# Side-chain requirements of a minibinder against NapD

The site studied on the chaperone NapD from Chromatiales posed a problem of mixed chemistry. Its strands exposed greasy side chains and polar backbone groups, while charged residues lay close by. A binder had to cover the nonpolar surface without stranding those polar groups or meeting a charge with its like.

Target sequence: MDASTRAAVLKGPGAGQLHVASVIVHCRPEKLQSLKAWLIEQEGVEIPVSSPEGKLVVVSESDSERAIADLMQMIGDRPGVLNTAMVYHEIIDNEDDSP

Starting design, a helical minibinder of 91 residues: SLKEKLKRIKERVDKADGPKEKFEKIVDLIEEIMDLIEKGDFDTVDELFAEVFEVFLDLFDEIDPDDPDYKFLAMLNNIAAQLYFYRKRLQ

In the starting complex, binder helix 3 laid Phe53 and Leu57 against target Val49 and Val57. Helix 4 made most of the remaining contacts, from Tyr70 on target Val87 to Arg89, which paired with target Glu61 and Asp97. Nothing here was measured: all structures were predicted, and every effect on binding came from a model's assessment of the interface.

Each mutant was built on the best design so far, termed the reference, and compared with it. Mutations always refer to the binder.

## Glu54→Lys/Leu57→Val

The Glu54→Lys/Leu57→Val mutant ranked lower than the starting design. In helix 3, Leu57 had lain across target Val49, Ser50 and Lys55 through Val57, whereas the shorter valine only grazed that patch. Lys54 similarly loosened the contact with target Val49, so reduced packing was a plausible cause.

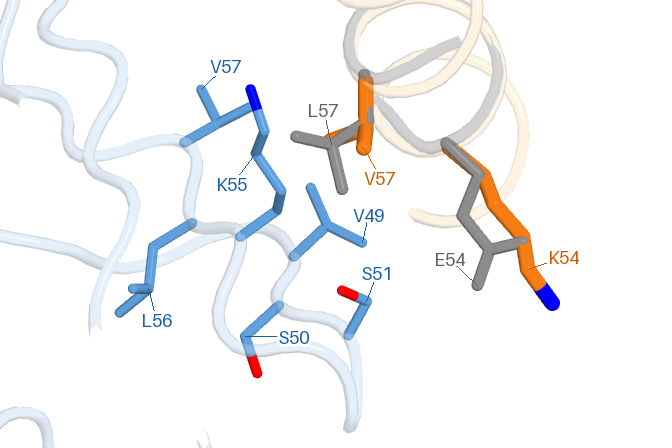
Leu57→Val and Glu54→Lys near target Val49, Lys55 and Val57, with old side chains in gray, new ones in orange and target residues in blue. Here and below, any dashes link polar atoms that lie close in one sampled model; the discussion ignores those that don't recur across predictions.

## Gln82→Tyr/Tyr84→His/Phe85→His

Computed binding fell sharply with Gln82→Tyr/Tyr84→His/Phe85→His, and the model could not place the mutant reliably. These helix 4 residues had covered target Val20 and Ile92 (Gln82), Glu46 and Pro48 (Tyr84), and a patch including Val59 through Glu61 (Phe85). Smaller, more polar histidine rings may have covered this surface poorly.

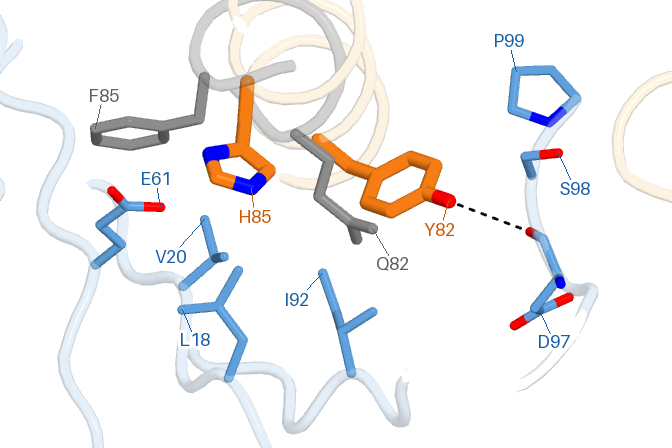
Phe85→His and Gln82→Tyr with target Val20, Glu61 and Ile92.

## Asn78→Ser/Phe85→Asp/Arg89→Asn

Asn78→Ser/Phe85→Asp/Arg89→Asn was predicted to be strongly deleterious. Asp85 brought a negative charge beside target Glu61, just as Asn89 replaced the arginine's salt bridges with a hydrogen bond to that glutamate. Ser78 bonded to target Glu90 instead of the Val20 backbone. Charge repulsion probably compounded the loss of the phenyl ring.

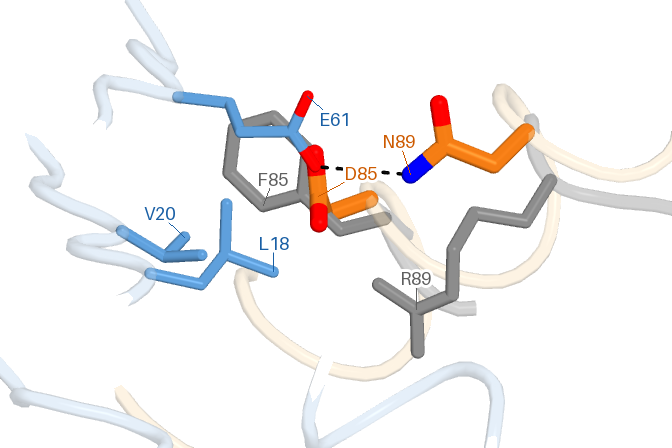
Phe85→Asp and Arg89→Asn near target Val20 and Glu61, with the old binder superposed on the new pose.

## Phe53→Val/Glu54→Val/Phe85→Asn

By the model, Phe53→Val/Glu54→Val/Phe85→Asn was far less likely to bind, and no dependable pose emerged. Phe53 had covered target Pro48, Val49 and Val57, with Glu54 also resting on Val49. Removing aromatic rings from both helices presumably stripped away too much packing.

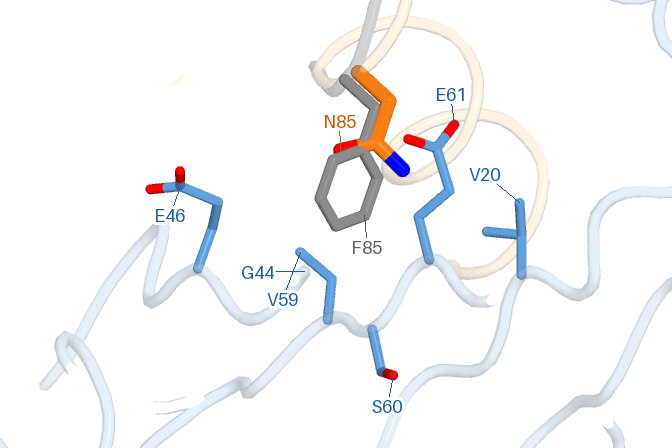
Phe85→Asn near target Glu46, Val59 and Glu61, with the mutant overlaid on the reference pose.

## Ala74→Met/Gln82→Leu

The Ala74→Met/Gln82→Leu mutant underperformed badly in silico. Leu82 still met target Val20 and Ile92, but Met74 kept only Val87 of the alanine's partners, losing Tyr88. The binder shifted, and its contacts with target Leu56 and Pro99 lapsed. Added hydrophobicity was evidently not sufficient in itself.

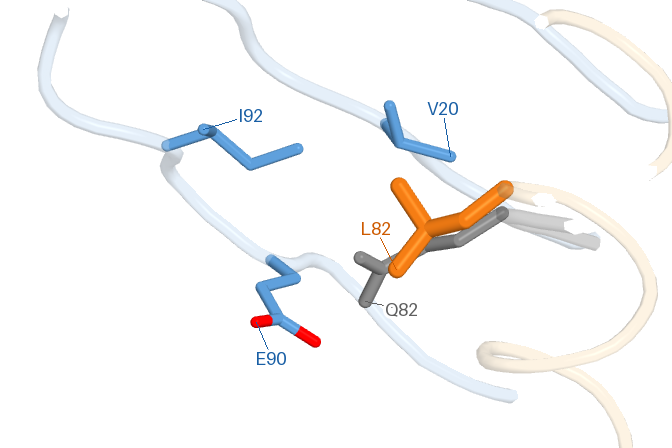
Gln82→Leu beside target Val20, Glu90 and Ile92.

## Phe53→Ile/Ala74→Leu/Lys88→Met

With Phe53→Ile/Ala74→Leu/Lys88→Met, computed binding dropped steeply and the pose became uncertain. Isoleucine may have been unable to reproduce the ring's coverage of target Pro48, Val49 and Val57. However, Leu74 also added bulk near target Tyr88, and Met88 removed a positive charge beside target Glu46.

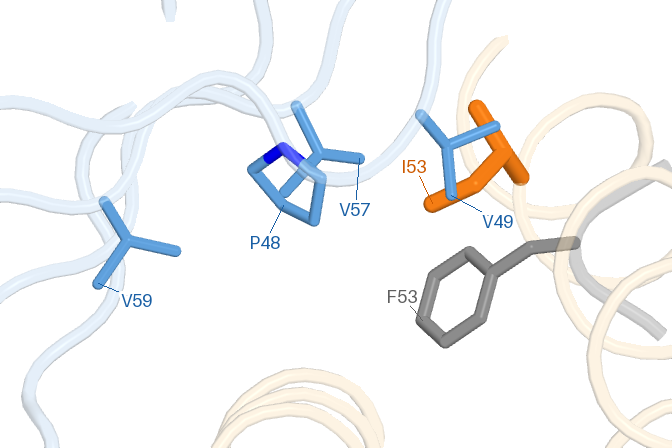
Phe53→Ile with target Pro48, Val49, Val57 and Val59.

## Ile9→Leu/Leu73→Gly/Asn77→Leu

The Ile9→Leu/Leu73→Gly/Asn77→Leu mutant ranked higher and became the reference. In helix 4, Asn77 had hydrogen-bonded to target Ser22, and leucine packed against that serine instead. A nonpolar group may have better suited a strand that also carried Val20 and Ile24, although the mutation was not tested alone. Positions 9 and 73 had no persistent target contact before or after.

Elsewhere, binder Asp58 gained a salt bridge to target Lys55 and Lys71 reached target Tyr88, while Phe60 and Tyr70 left target Val87.

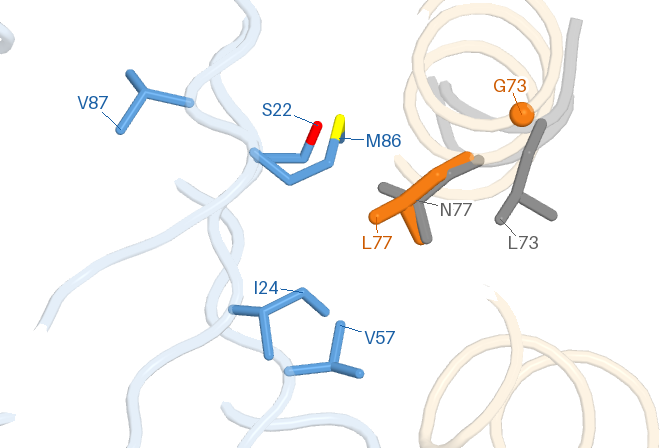
Asn77→Leu and Leu73→Gly near target Ser22, Ile24 and Val87.

## Tyr70→Gly/Met75→Leu/Gln82→His

Against the new reference, Tyr70→Gly/Met75→Leu/Gln82→His ranked far lower and lacked a trustworthy pose. Glycine removed the ring that now rested on target Met86, and could also have weakened helix 4. The other mutations altered the residues facing target Tyr88, Val20 and Ile92, leaving the cause unresolved.

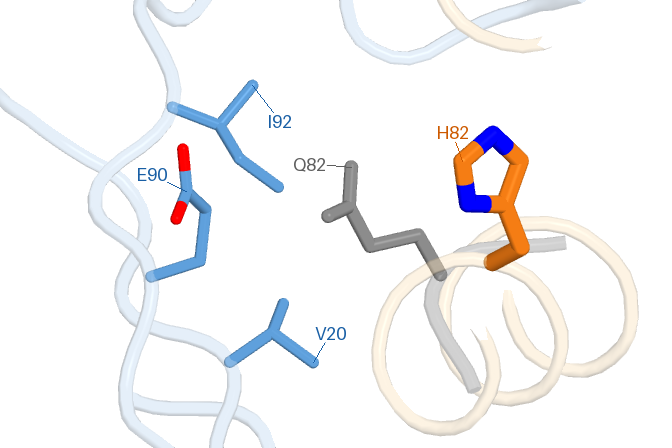
Gln82→His near target Val20 and Ile92, with the mutant overlaid on the reference pose.

## Lys5→Arg/Leu57→Tyr

A large loss of binding was predicted for Lys5→Arg/Leu57→Tyr. Arg5, in helix 1, preserved the salt bridge to target Glu90. Tyr57 hydrogen-bonded to target Ser51 and Lys55 but gave up Leu56 and Val57, and the Asp58 salt bridge disappeared. The new polar bonds apparently did not compensate for leucine's nonpolar fit.

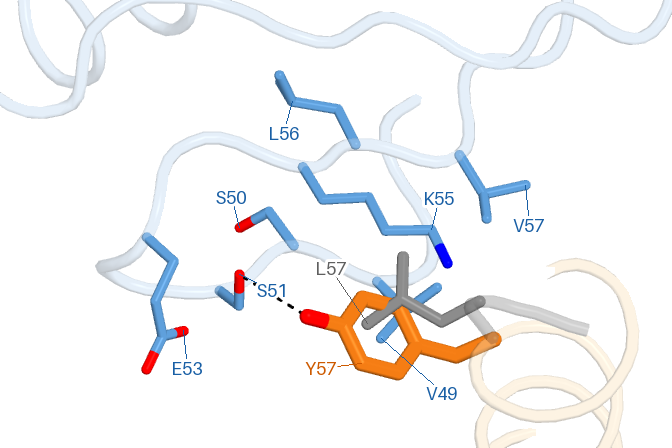
Leu57→Tyr among target Val49, Ser51, Lys55 and Val57.

## Met34→Leu/Ala74→Phe/Tyr86→Met

Met34→Leu/Ala74→Phe/Tyr86→Met was predicted to be roughly neutral and was not carried forward. Whereas Ala74 had touched target Met86 and Tyr88, the phenyl ring spread over Ile24 and Ala85 through Val87. Meanwhile, positions 34 (helix 2) and 86 both lost target Pro99, with the new methionine meeting target Val9. Gains and losses may have cancelled.

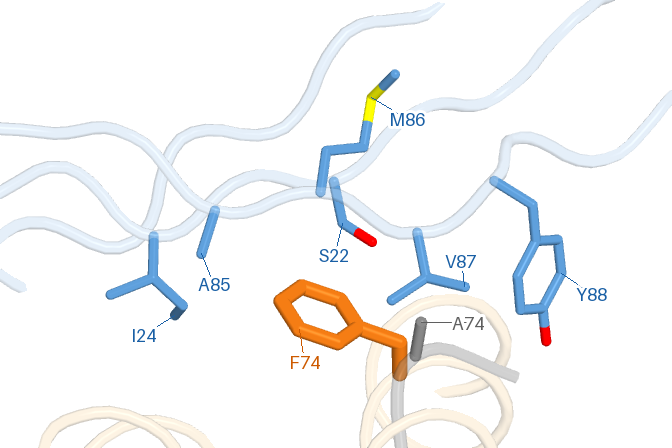
Ala74→Phe with target Ile24, Ala85, Met86 and Val87.

## Leu57→Ile/Asp58→Glu/Asn78→Gly

The Leu57→Ile/Asp58→Glu/Asn78→Gly mutant fell well below the reference in silico. Ile57 retained most of leucine's partners, but Glu58 lost the salt bridge to target Lys55. Gly78 gave up the hydrogen bond to the target Val20 backbone, and binder residues 71, 74 and 75 all left target Tyr88. This suggested that Asn78 helped to position helix 4.

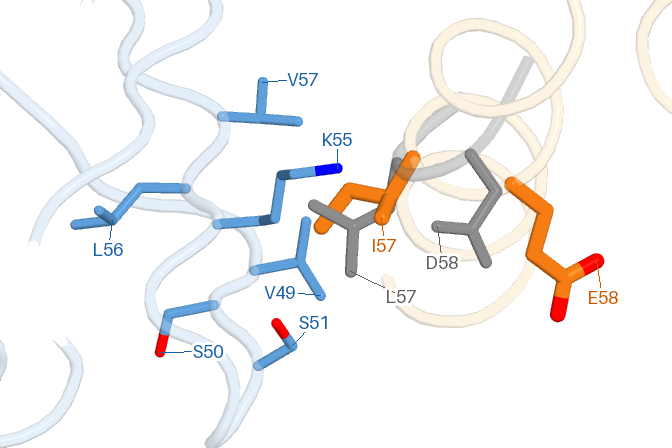
Leu57→Ile and Asp58→Glu near target Val49, Lys55 and Val57.

## Phe53→Asp/Tyr70→Leu/Ala74→Tyr

The model judged Phe53→Asp/Tyr70→Leu/Ala74→Tyr much less likely to bind. Asp53 kept target Pro48 but neither valine, Leu70 lost target Met86, and Tyr74 lay on target Val87 and Tyr88. The pose moved, bringing binder Phe60 onto the vacated valines. A carboxylate was probably ill suited to that greasy patch.

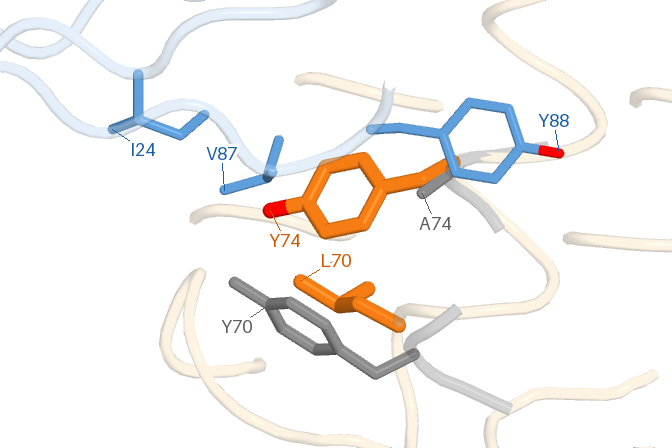
Ala74→Tyr and Tyr70→Leu near target Ile24, Val87 and Tyr88, with the old binder superposed on the new pose.

## Lys3→Arg/Leu57→Glu/Ala74→Asn

Computed binding went down greatly for Lys3→Arg/Leu57→Glu/Ala74→Asn. Glu57 kept target Val49 and hydrogen-bonded to Ser51, but abandoned Lys55 through Val57. Asn74 added a bond to the target Met86 backbone, while Arg3 lost target Pro99. As with tyrosine at position 57, polar bonding seemed a poor exchange for packing.

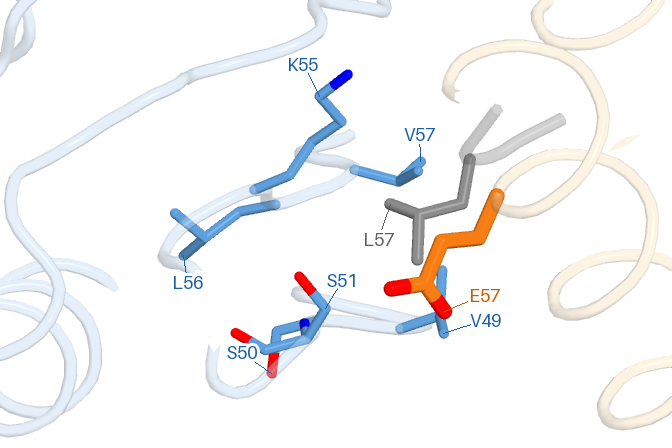
Leu57→Glu with target Val49, Ser51, Lys55 and Val57.

## Leu2→Glu/Met75→Pro

The Leu2→Glu/Met75→Pro mutant underperformed the reference in silico. Leu2 had only brushed the target's C-terminal tail, and glutamate made no lasting contact. Pro75 still packed on target Tyr88, but Lys71 no longer did, and the Asp58 salt bridge was lost. Proline, lacking a backbone NH, may have strained helix 4.

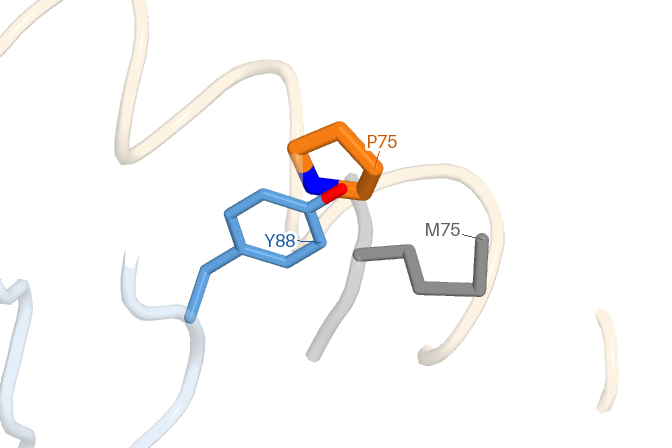
Met75→Pro beside target Tyr88.

## Phe53→Ile/Asp58→Lys/Tyr70→Met

Phe53→Ile/Asp58→Lys/Tyr70→Met was predicted to be highly deleterious, with no credible placement of the binder. It removed the rings resting on target Val49 and Met86, and reversed the charge that had paired with target Lys55. Both poorer packing and repulsion could have contributed.

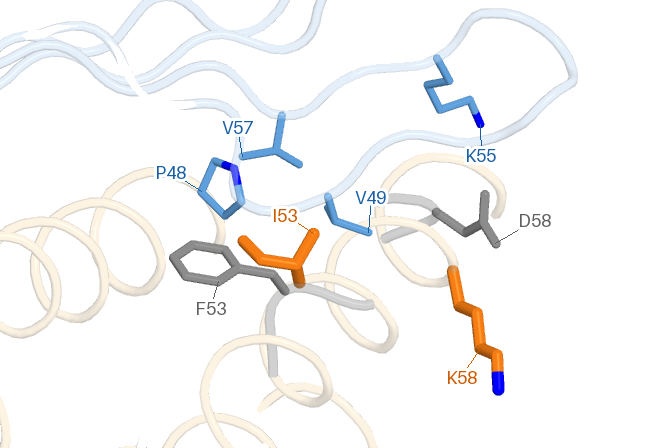
Phe53→Ile and Asp58→Lys near target Val49, Lys55 and Val57, with the mutant overlaid on the reference pose.

## Ala81→Ile/Phe85→Met

The Ala81→Ile/Phe85→Met mutant ranked much lower. Ile81 still touched target Val59, but Met85 kept only Glu61 of the ring's broad footprint. The pose shifted, breaking the salt bridge between binder Lys5 and target Glu90. Isoleucine may have crowded a close approach, or flexible methionine may have failed to replace a flat ring.

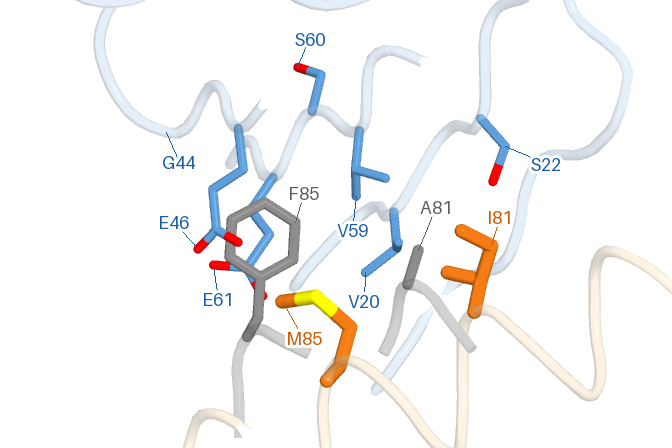
Phe85→Met and Ala81→Ile near target Glu46, Val59 and Glu61.

## Leu2→Gln/Leu57→His/Ala81→Ile

Predicted binding declined markedly with Leu2→Gln/Leu57→His/Ala81→Ile, and the model settled on no reliable pose. Leu2 had been peripheral, which made the other mutations likelier causes. Histidine put a polar ring where leucine had met target Val49 and Val57, and isoleucine again added bulk opposite target Val59.

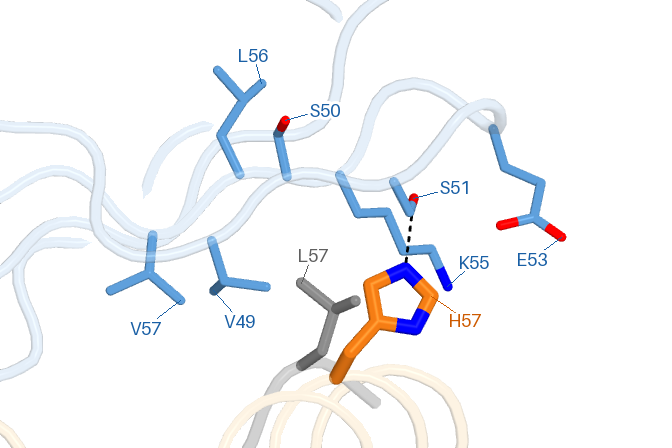
Leu57→His with target Val49, Lys55 and Val57.

## Phe56→Leu/Lys71→Leu

The Phe56→Leu/Lys71→Leu mutant outperformed the reference in silico and replaced it. Leu71 packed on target Tyr88 as lysine had, but without a charge. In helix 3, Phe56 had made no stable contact, and its replacement lightly touched target Ile24. Binder Leu57 and Leu77 now also reached Ile24, and Leu77 gained target Val23, although the Asp58 salt bridge was lost. The smaller residue at position 56 may have allowed closer packing, but neither mutation was isolated.

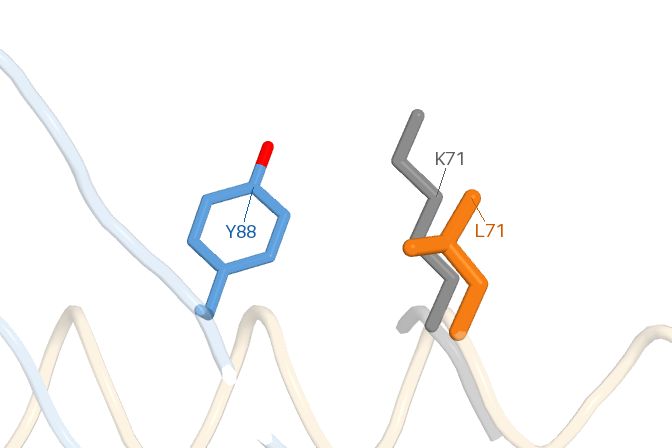
Lys71→Leu beside target Tyr88.

## The resulting design

The best design combined Ile9→Leu/Leu73→Gly/Asn77→Leu with Phe56→Leu/Lys71→Leu. It ranked far above the starting design, and its interface was predicted with confidence.

Final sequence: SLKEKLKRLKERVDKADGPKEKFEKIVDLIEEIMDLIEKGDFDTVDELFAEVFEVLLDLFDEIDPDDPDYLFGAMLLNIAAQLYFYRKRLQ

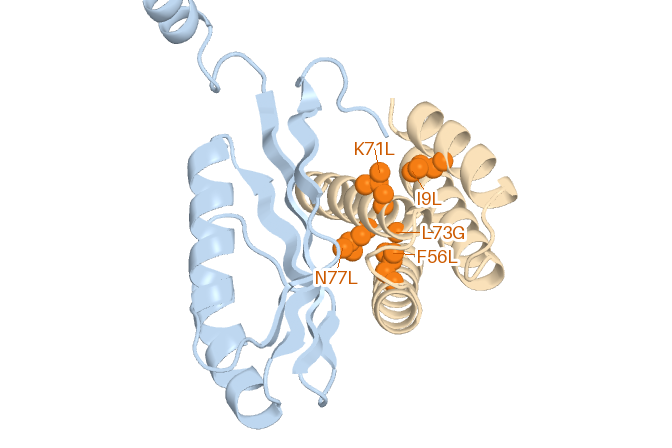
The final complex, with the target in pale blue, the binder in pale orange and side chains differing from the start as orange spheres.

## What the predictions favored at this site

Because mutations always came in groups, preferences at single positions remained inferences. The most consistent were for binder Phe53 and Leu57 over target Val49 and Val57, and for Phe85 across target Glu46 and Val59 through Glu61. Every mutant replacing one of these ranked lower, even when the substitute was hydrophobic.

The predictions also favored nonpolar coverage of target Ser22 through Ile24 and Met86 through Tyr88. The final design supplied it through Leu77, Phe60, Tyr70, Leu71 and Met75, with leucine at 56 and glycine at 73 nearby. Small Ala81 appeared to suit target Val59, whereas position 74 accommodated alanine or, in one combination, phenylalanine. Gln82, over target Val20 and Ile92, was never replaced to advantage.

Polar groups were retained where they had definite partners. Binder Asn78 bonded to target Ser22 and the backbone of Val20 and Tyr88, while Lys5, Asp61 and Arg89 paired with target Glu90, Lys55 and Glu61, respectively. The predictions argued against charged or polar residues on the valine patch, like charges beside target Glu61 or Lys55, proline within helix 4, and trading well-fitted packing for additional hydrogen bonds.